The starting design was a nanobody that sat against a largely helical surface of a putative pterin-4-alpha-carbinolamine dehydratase, holding it mainly through CDR2 and CDR3. The structures and binding effects described here, however plausible, were computed and not measured.

Target sequence: MKLSEENCRPIEKGERPLSGSEVQELSREVPGWAQRNAAIEREFSFKDFSEAMEFVNTVAGLAASEDHHPDISIMYNKVGLRLETHKIGGLSRNDFILAAKIDEMKAH

Starting nanobody: QLQLVESGGGLVQAGGSMRLSCAASGTIDKYIVGWHRQAPGKQRELVAKIMRGLTNYDDSVKGRFTISRDNTKNTVYLQMNSLKVEDTAVYYCAAIFLFGPRRDYWGQGTQVTVSS

Modelled complex:
């Protein structure tokens, strides 16, 4: 099943983060995202600030609909997204589901 | 249930132009709307997609094809210029909704034939 066909679910405190092998397997579904310790990250580049902000606002709407939110960094025409699950101190499937949905929406 | 109806296909000479239309039965604002094509014996491939003002193109069509939309008509267009014989395919419109449960909708396709 494609990750972008799934939906994020509530995560309980004390739930175990994904193992290294689970992260490795899921990362194949989102190859543009790099693992950074307890998070996955991707930078997107746009023609100008207006396009970058449209992407940010669309990502914000998606995150709200899944109740799972990335950290968003905006540097003019570049947008950095960082996903992690703070409740469990690591990565959850939610991080990869949202990453996959964001990848469906990207423009270039 | 969103319904998509493609139109505008037909026969065209190489080097010519054609515009495809994808009329949606409802608002397409939050949908990723794309054109896909399937040549005989080939797998269906994404040609272009649009999400609000954000567009993406397959490298084989960049500079020749333009995707656009008219939200007042709930219609997405594919303007195809400098057509080549290898552009011959059935062109499908697809719409993907990712806000909440994913929903994918497909049109029935329109034939584009480019003759030399």
């Amino acid at each position: 099943m494609k990750l972008s066909e799934e939906n994020c679910r509530p995560i309980e405190k004390g739930e175990r983060p994904l193992s290294g092998s689970e992260v490795q397997e899921l990362s194949r579904e989102v190859p543009g995202w790099a693992q950074r310790n307890a998070a996955i990250e991707r930078e997107f580049s746009f023609k100008d600030f207006s396009e970058a902000m449209e992407f940010v606002n669309t990502v914000a709407g998606l995150a709200a609909s899944e109740d799972h939110h990335p950290d968003i960094s905006i540097m003019y025409n570049k947008v950095g997204l960082r996903l992690e699950t703070h409740k469990i101190g690591g990565l959850s499937r939610n991080d990869f589901i949202l990453a996959a949905k964001i990848d469906e929406m990207k423009a270039h | 249930q969103l319904q998509l109806v493609e139109s505008g296909g037909g026969l065209v000479q190489a080097g010519g132009s054609m515009r495809l239309s994808c009329a949606a039965s409802g608002t397409i604002d939050k949908y990723i709307v794309g054109w896909h094509r399937q040549a005989p014996g080939k797998q269906r491939e994404l040609v272009a997609k649009i999400m609000r003002g954000l567009t993406n193109y397959d490298d084989s069509v960049k500079g020749r094809f333009t995707i656009s939309r008219d939200n007042t008509k709930n219609t997405v267009y594919l303007q195809m210029n400098s057509l080549k014989v290898e552009d011959t395919a059935v062109y499908y419109c697809a719409a993907i909704f990712l806000f909440g449960p994913r929903r994918d909708y497909w049109g029935q396709g329109t034939q584009v034939t480019v003759s030399s």

Numbering is sequential along each chain and follows no antibody scheme. In the binder's CDR2, Met51 and Leu54 lay against the target helix carrying Glu51, Phe55 and Thr58, while binder Lys49 and Asn56 reached toward the target's C-terminal end, as did Ile32 of CDR1. In CDR3, Leu98 and Phe99 covered the helices around target Lys101 and Leu62, and binder Gly100 and Arg102 met the target's N-terminal stretch.

The first design, T55I/R102K, was predicted to bind more weakly than the start. Binder Arg102 had made a salt bridge to target Glu104 and a hydrogen bond to target Ser4, whereas Thr55 in CDR2 had no stable partner. Lysine keeps the charge but lacks arginine's broad hydrogen-bonding head. That may have mattered, but the variant could not be placed reliably, and either edit could have been responsible.

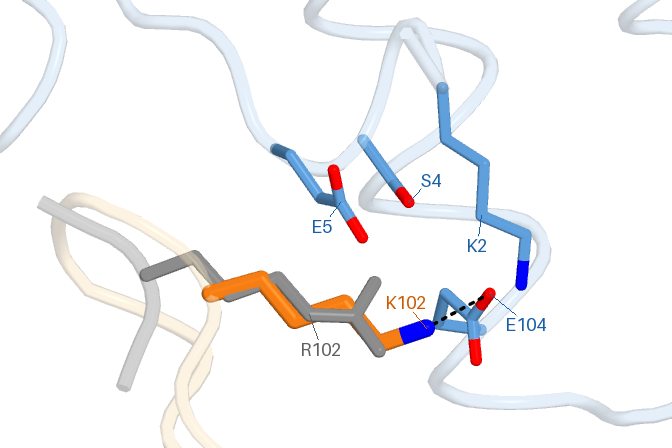
R102K, with the old side chain in gray, the new one in orange, and target Lys2, Ser4, Glu5 and Glu104 in blue. Dashes in these pictures mark polar contacts in a single prediction; the description keeps to bonds found in a majority of the models.

G53S/G100V was a far poorer predicted binder than the start. Both glycines had hydrogen-bonded through their backbones, binder Gly53 to target Glu54 and binder Gly100 to target Asn7, Ser65 and Lys101. No dependable complex emerged. A branched valine could be hard to fit where the CDR3 backbone came so close to the target, though its effect was not separated from the serine's.

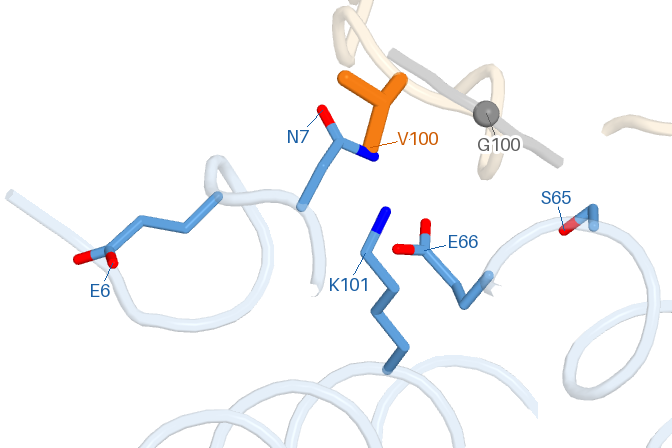
G100V laid onto the earlier design's pose, near target Asn7, Ser65 and Lys101.

P101L was predicted to weaken binding greatly. Binder Pro101 had only grazed target Asn7, so its contacts did not explain the loss, and the variant's placement was uncertain. Proline restricts the backbone, and here it may have held the CDR3 turn that presented its neighbors to the target.

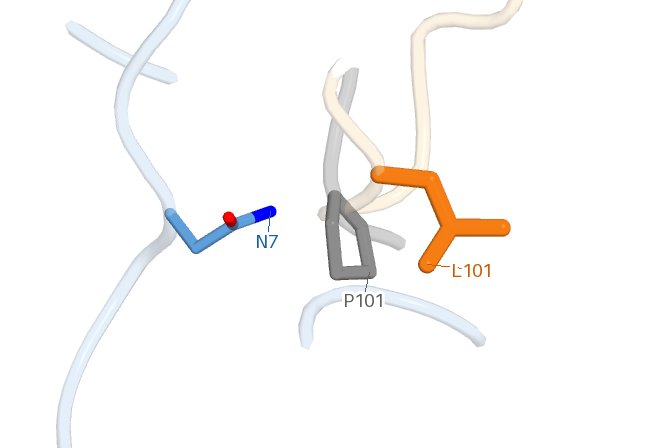
P101L superimposed on the earlier pose, beside target Asn7.

With M51H/R102N, the nanobody was predicted to bind much more weakly. Binder Met51 had rested on target Thr58, and histidine is stiffer and more polar. Asparagine at binder position 102 is short and neutral, so it could not reproduce the salt bridge to target Glu104. Both changes were plausible costs, but there was no trustworthy structure to inspect.

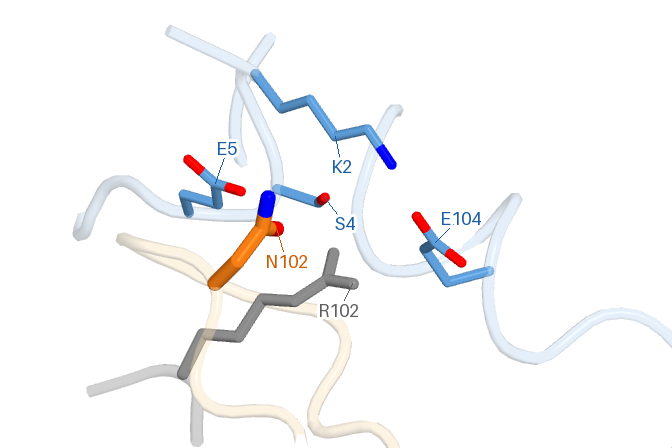
R102N overlaid on the earlier pose, with target Lys2, Ser4, Glu5 and Glu104.

I32M/R102N also gave a much poorer predicted binder than the start, with no well-defined pose. Besides removing the same arginine, it put a long, flexible methionine where binder Ile32 had fitted against target Glu104 and Met105. The recurring loss of binder Arg102 cast suspicion on that change, although it never came alone.

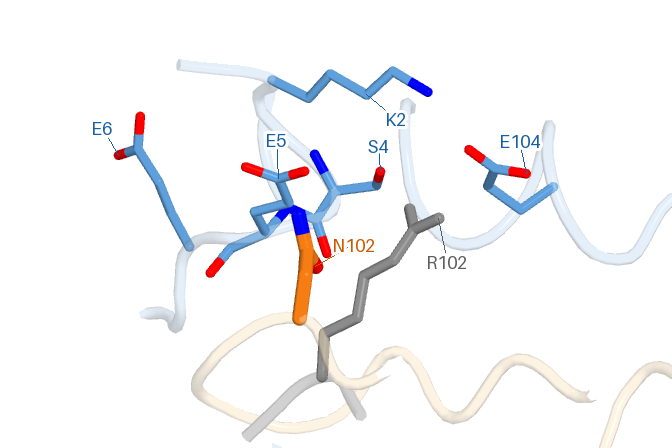
R102N placed on the earlier pose, among target Lys2, Ser4, Glu5, Glu6 and Glu104.

The single edit I32Y was predicted to weaken binding sharply. It exchanged the compact CDR1 side chain beside target Glu104 and Met105 for a large ring with a hydroxyl. The new contacts could not be established, but the space probably suited isoleucine's size and shape better.

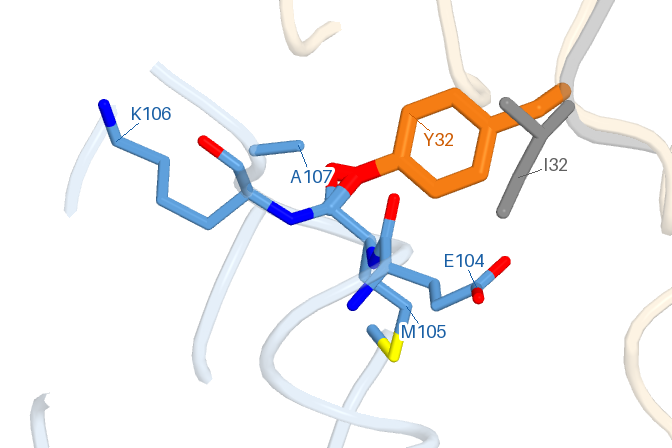
I32Y beside target Glu104, Met105, Lys106 and Ala107.

N56D was predicted to bind more tightly than the start and became the best design so far. Binder Asn56 had leaned on target His108. The aspartate, nearly identical in shape, lay along target Lys106, formed a salt bridge with it and hydrogen-bonded to the backbone of target Ala107. The backbone of binder Thr55 also gained a bond to that lysine. Pairing the charges apparently outweighed the loss of backbone bonds from binder Leu98 and Gly100 to target Lys101.

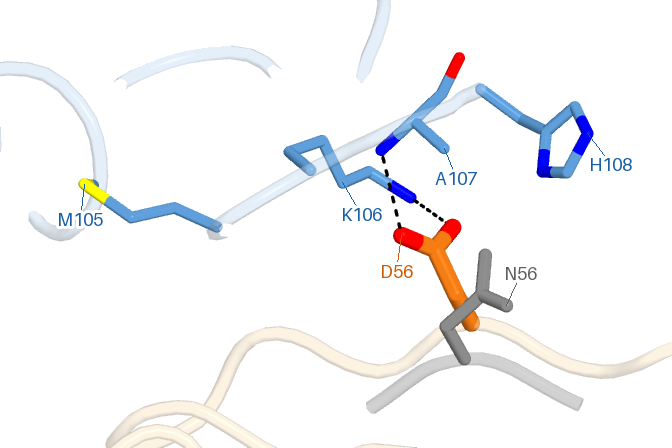
N56D with target Met105, Lys106, Ala107 and His108.

Adding K49L/R52E to the N56D design gave a far poorer predicted binder, without a credible pose. Binder Lys49 had donated a hydrogen bond to the backbone of target Glu104, which a leucine side chain cannot do. Binder Arg52 had lain against target Glu54 and bonded to target Thr58, so a glutamate there would face another acid. The missing donor, the repulsion or both could account for the result.

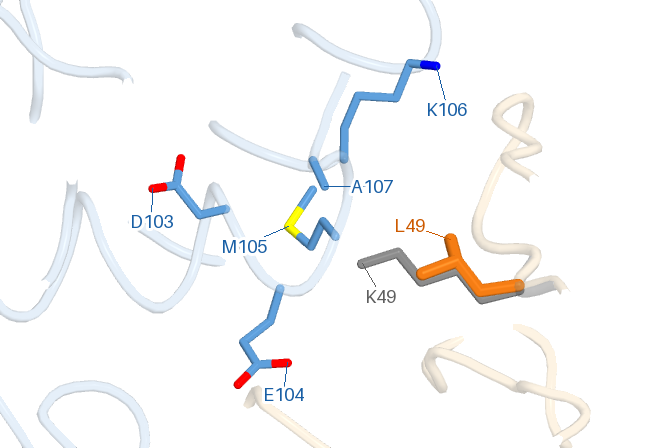
K49L laid onto the earlier pose, alongside target Asp103 through Ala107.

M51I/R52G was predicted to bind more weakly than the N56D design. Binder Ile51 kept methionine's contact with target Thr58, but binder Gly52 lost arginine's hydrogen bond to it and scarcely reached target Glu54, which binder Leu54 now touched. Farther along CDR2, the Thr55 backbone bond and the Asp56 salt bridge to target Lys106 disappeared. Removing the arginine may have loosened the loop, though the edits were not tested apart.

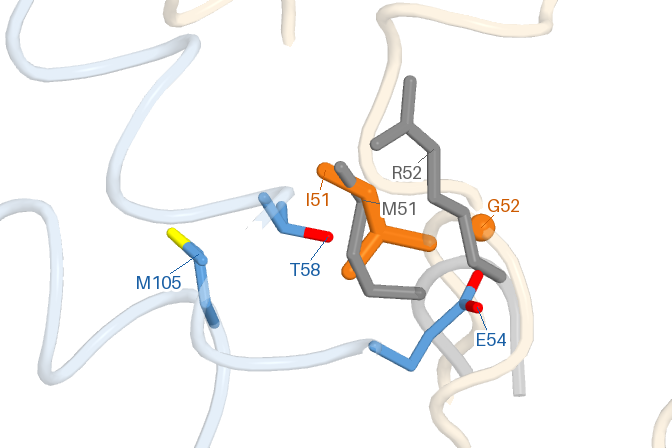
M51I/R52G facing target Glu54, Thr58 and Met105.

G53S/D58L was predicted to strengthen binding, and both edits joined N56D in the best design so far. Binder Ser53 kept glycine's backbone bond to target Glu54 and also engaged it through its side chain, a hydroxyl being a natural partner for a carboxylate. Binder Leu98 recovered its backbone bond to target Lys101. Binder position 58 made no lasting contact as aspartate or leucine, so the serine offered the more visible explanation, without excluding an indirect effect of D58L.

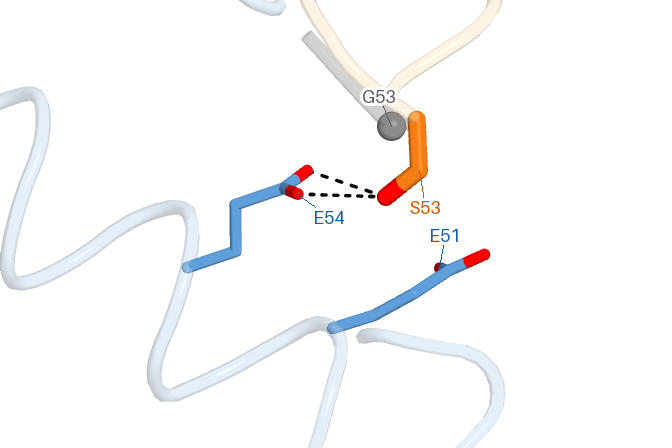
G53S next to target Glu51 and Glu54.

On that background, T55S/L98P was predicted to bind far more weakly. Binder Ser55 preserved the backbone bond to target Lys106. Binder Leu98 had nestled against target Lys101 and Glu104, but proline only brushed target Leu62 and Lys101 and lost the backbone bond to the latter. Binder Phe99 also left target Ser65, and binder Asp104 came close to the similarly charged target Glu5. A CDR3 distorted by proline seemed the likelier cause.

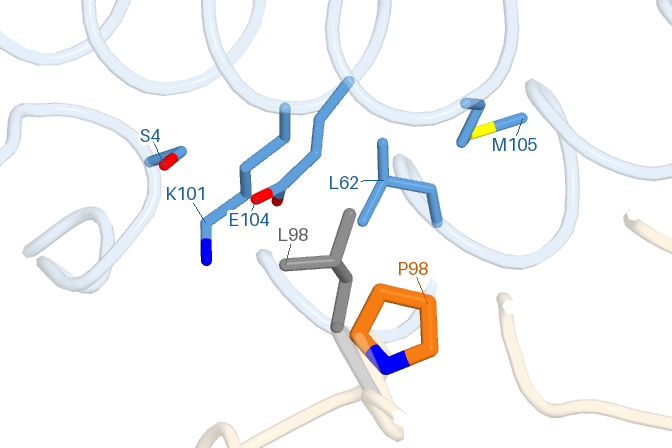
L98P among target Ser4, Leu62, Lys101, Glu104 and Met105.

I96N made a much poorer predicted binder than the best design so far. Ile96 in CDR3 had made only glancing contact with target Glu104, and asparagine made none that persisted, too small a difference to explain the outcome. Yet binder Asp56 lost its salt bridge to target Lys106 and its bond to target Ala107, suggesting that the isoleucine helped set how the whole nanobody sat.

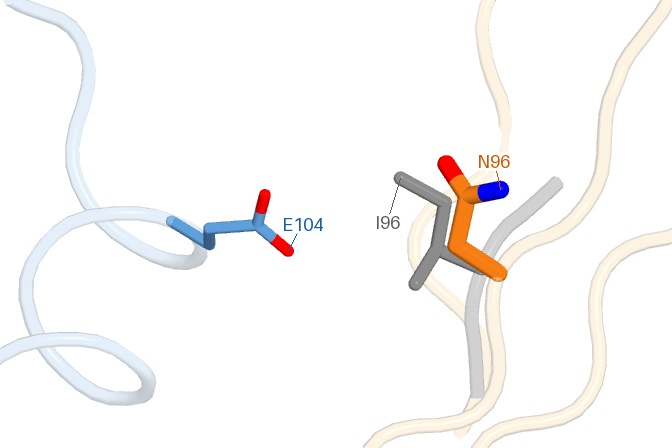
I96N near target Glu104.

G100Y/P101S was predicted to weaken binding severely and left the pose unresolved. Binder Gly100 had bonded through its backbone to target Asn7, with binder Pro101 just touching the same residue. A bulky ring followed by a more flexible serine probably changed both the room this turn needed and its preferred shape.

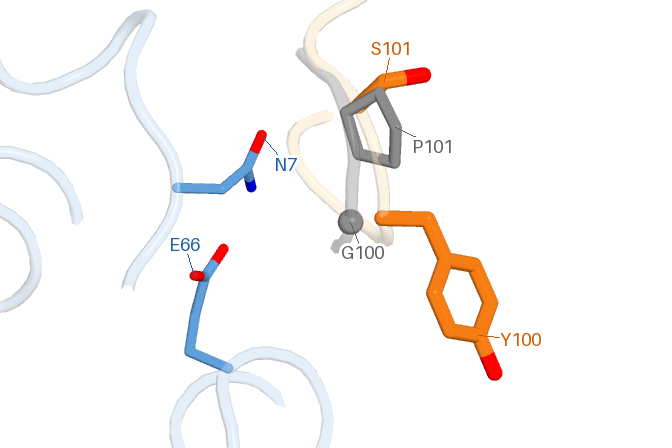
G100Y/P101S superimposed on the earlier pose, with target Asn7 and Glu66.

M51I/L54I was a better predicted binder and was carried forward as the best design so far. Binder Met51 had by then only skimmed the surface, whereas isoleucine settled against target Thr58 and Met105. At binder position 54, isoleucine kept target Phe55 and traded target Phe46 and Glu51 for Lys106. Binder Lys49 gained a bond to the backbone of target Asp103, while CDR3 gave up a bond to target Lys101 and contact with target Ser65. Branching nearer the backbone may have seated CDR2 more snugly, but the credit belonged to the pair.

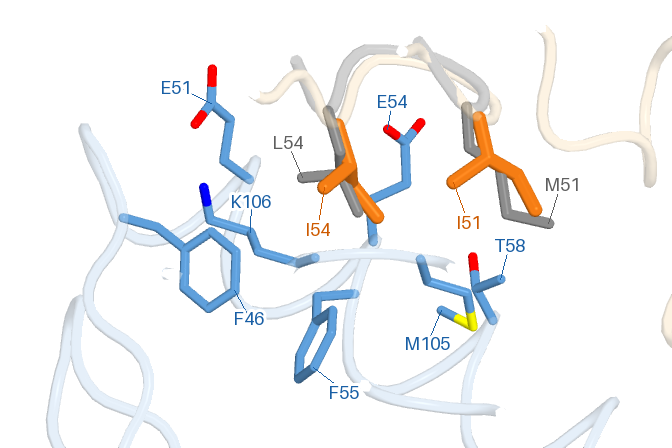
M51I/L54I against target Phe46, Glu51, Phe55, Thr58, Met105 and Lys106.

With G100E added, the design was predicted to bind far more weakly. Binder Gly100 had still held target Asn7 through its backbone, and the variant found no convincing placement. This edit isolated the position, suggesting that the turn needed glycine's small size or backbone freedom. Nearby target Glu66 might also have repelled the new acid.

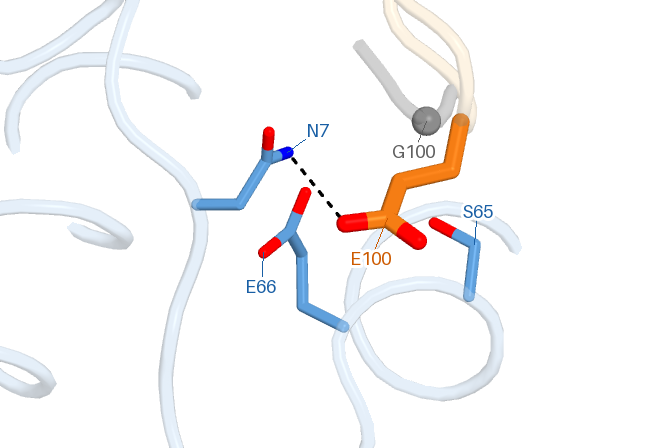
G100E near target Asn7, Ser65 and Glu66.

S53M/G100T was likewise a much poorer predicted binder, and its contacts were uncertain. Methionine removed the hydroxyl that binder Ser53 had offered target Glu54, and threonine put a branched side chain in the turn beside target Asn7. The result matched the other replacements of binder Gly100, though S53M may have contributed.

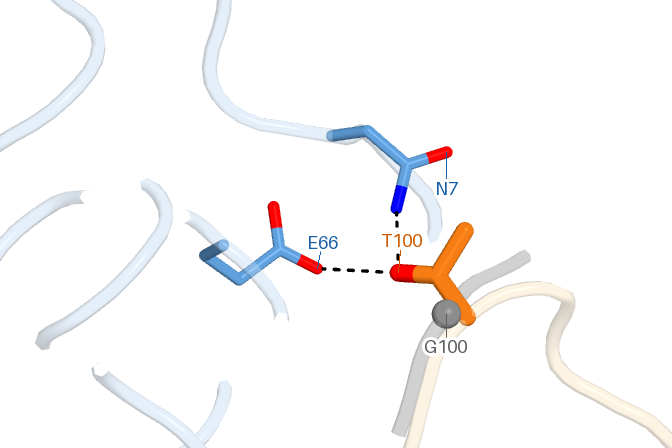
G100T with target Asn7 and Glu66.

D56V was predicted to weaken binding substantially. Binder Asp56 had combined its salt bridge to target Lys106 with hydrogen bonds to target His108 and the backbone of Ala107. Valine could make none of these and hardly reached the lysine. Binder Ile32, Lys49 and Arg52 lost contacts too. Together with N56D, this argued that the carboxylate anchored CDR2 to the target's tail.

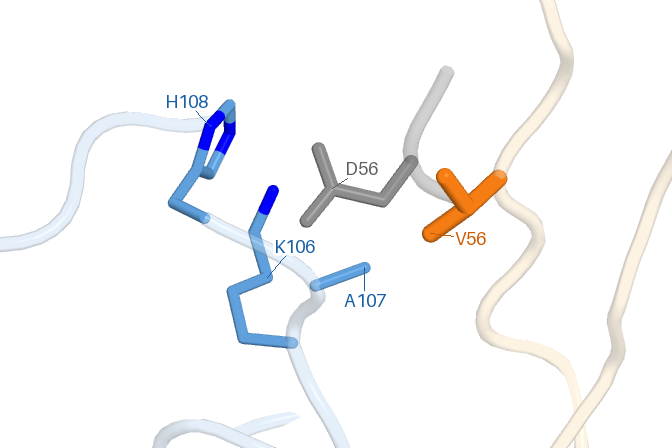
D56V beside target Lys106, Ala107 and His108.

I54V/F99L was predicted to bind much more weakly than the best design so far. Binder Val54 retained target Phe55 and Lys106 and added Phe46, while binder Leu99 kept target Leu62 but no longer covered target Gly61. Binder Arg52 lost its hold on the helix, and binder Asp56 its salt bridge. A helical glycine leaves a flat patch suited to an aromatic ring, so F99L was a plausible cause, but not an isolated one.

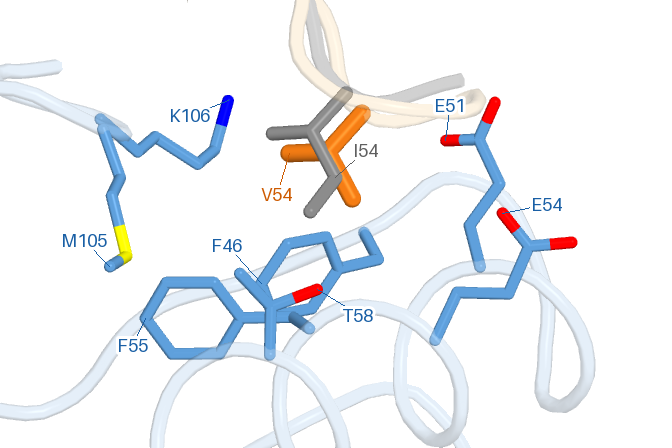
I54V with the target surface around Phe46, Phe55 and Lys106.

I54Y gave a far poorer predicted binder. The tyrosine stayed against target Lys106 and hydrogen-bonded to it, but gave up isoleucine's contact with target Phe55. Binder Ile51 came off target Thr58, and binder Lys49 and Thr55 lost their bonds to target Asp103 and Lys106, respectively. Although CDR3 regained contacts with target Ser65 and Lys101, the large ring appeared to unseat CDR2.

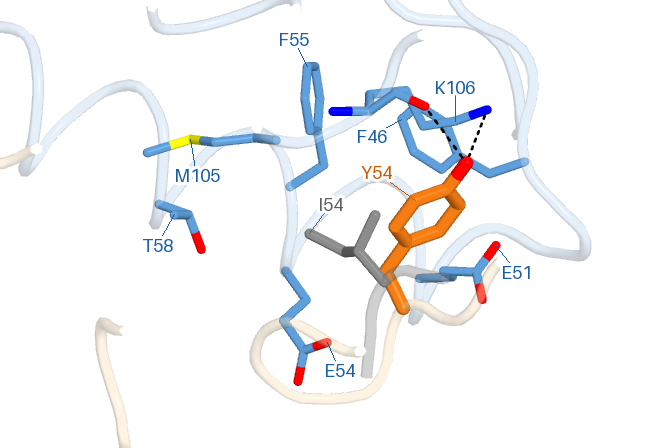
I54Y among target Phe46, Phe55, Thr58, Met105 and Lys106.

The best design overall was M51I/G53S/L54I/N56D/D58L, which had a confidently modelled interface and was predicted to bind far more tightly than the start.

Final nanobody: QLQLVESGGGLVQAGGSMRLSCAASGTIDKYIVGWHRQAPGKQRELVAKIIRSITDYLDSVKGRFTISRDNTKNTVYLQMNSLKVEDTAVYYCAAIFLFGPRRDYWGQGTQVTVSS

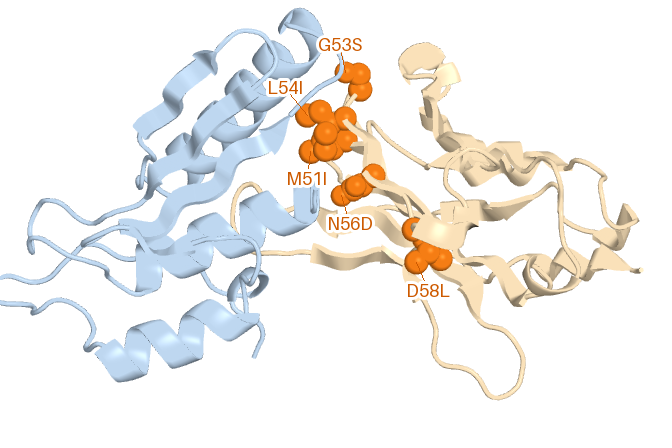
The whole final complex, with the target in pale blue, the binder in pale orange and the side chains that differ from the start as orange spheres.

For this target, the predictions favor a CDR2 that bridges the helix around target Phe55 and the C-terminal tail. The clearest preference is for aspartate at binder position 56, facing target Lys106. Medium-sized aliphatic side chains suit binder positions 51 and 54, with the isoleucine pair doing best against target Phe55, Thr58 and Met105. Around them, on the evidence of paired edits, the binder benefits from hydrogen-bond donors: Lys49 toward the target backbone, and Arg52 and Ser53 toward target Thr58 and Glu54.

In CDR3, the predictions favor keeping the Gly100 and Pro101 turn and a hydrophobic Ile96, and less certainly Leu98, an aromatic Phe99 and an Arg102 that reaches target Glu104. They argue against tyrosine at binder positions 32 and 54, removing the acid at 56 or adding a side chain at 100. They also discourage treating a binder residue as free to change merely because it makes little contact with the target.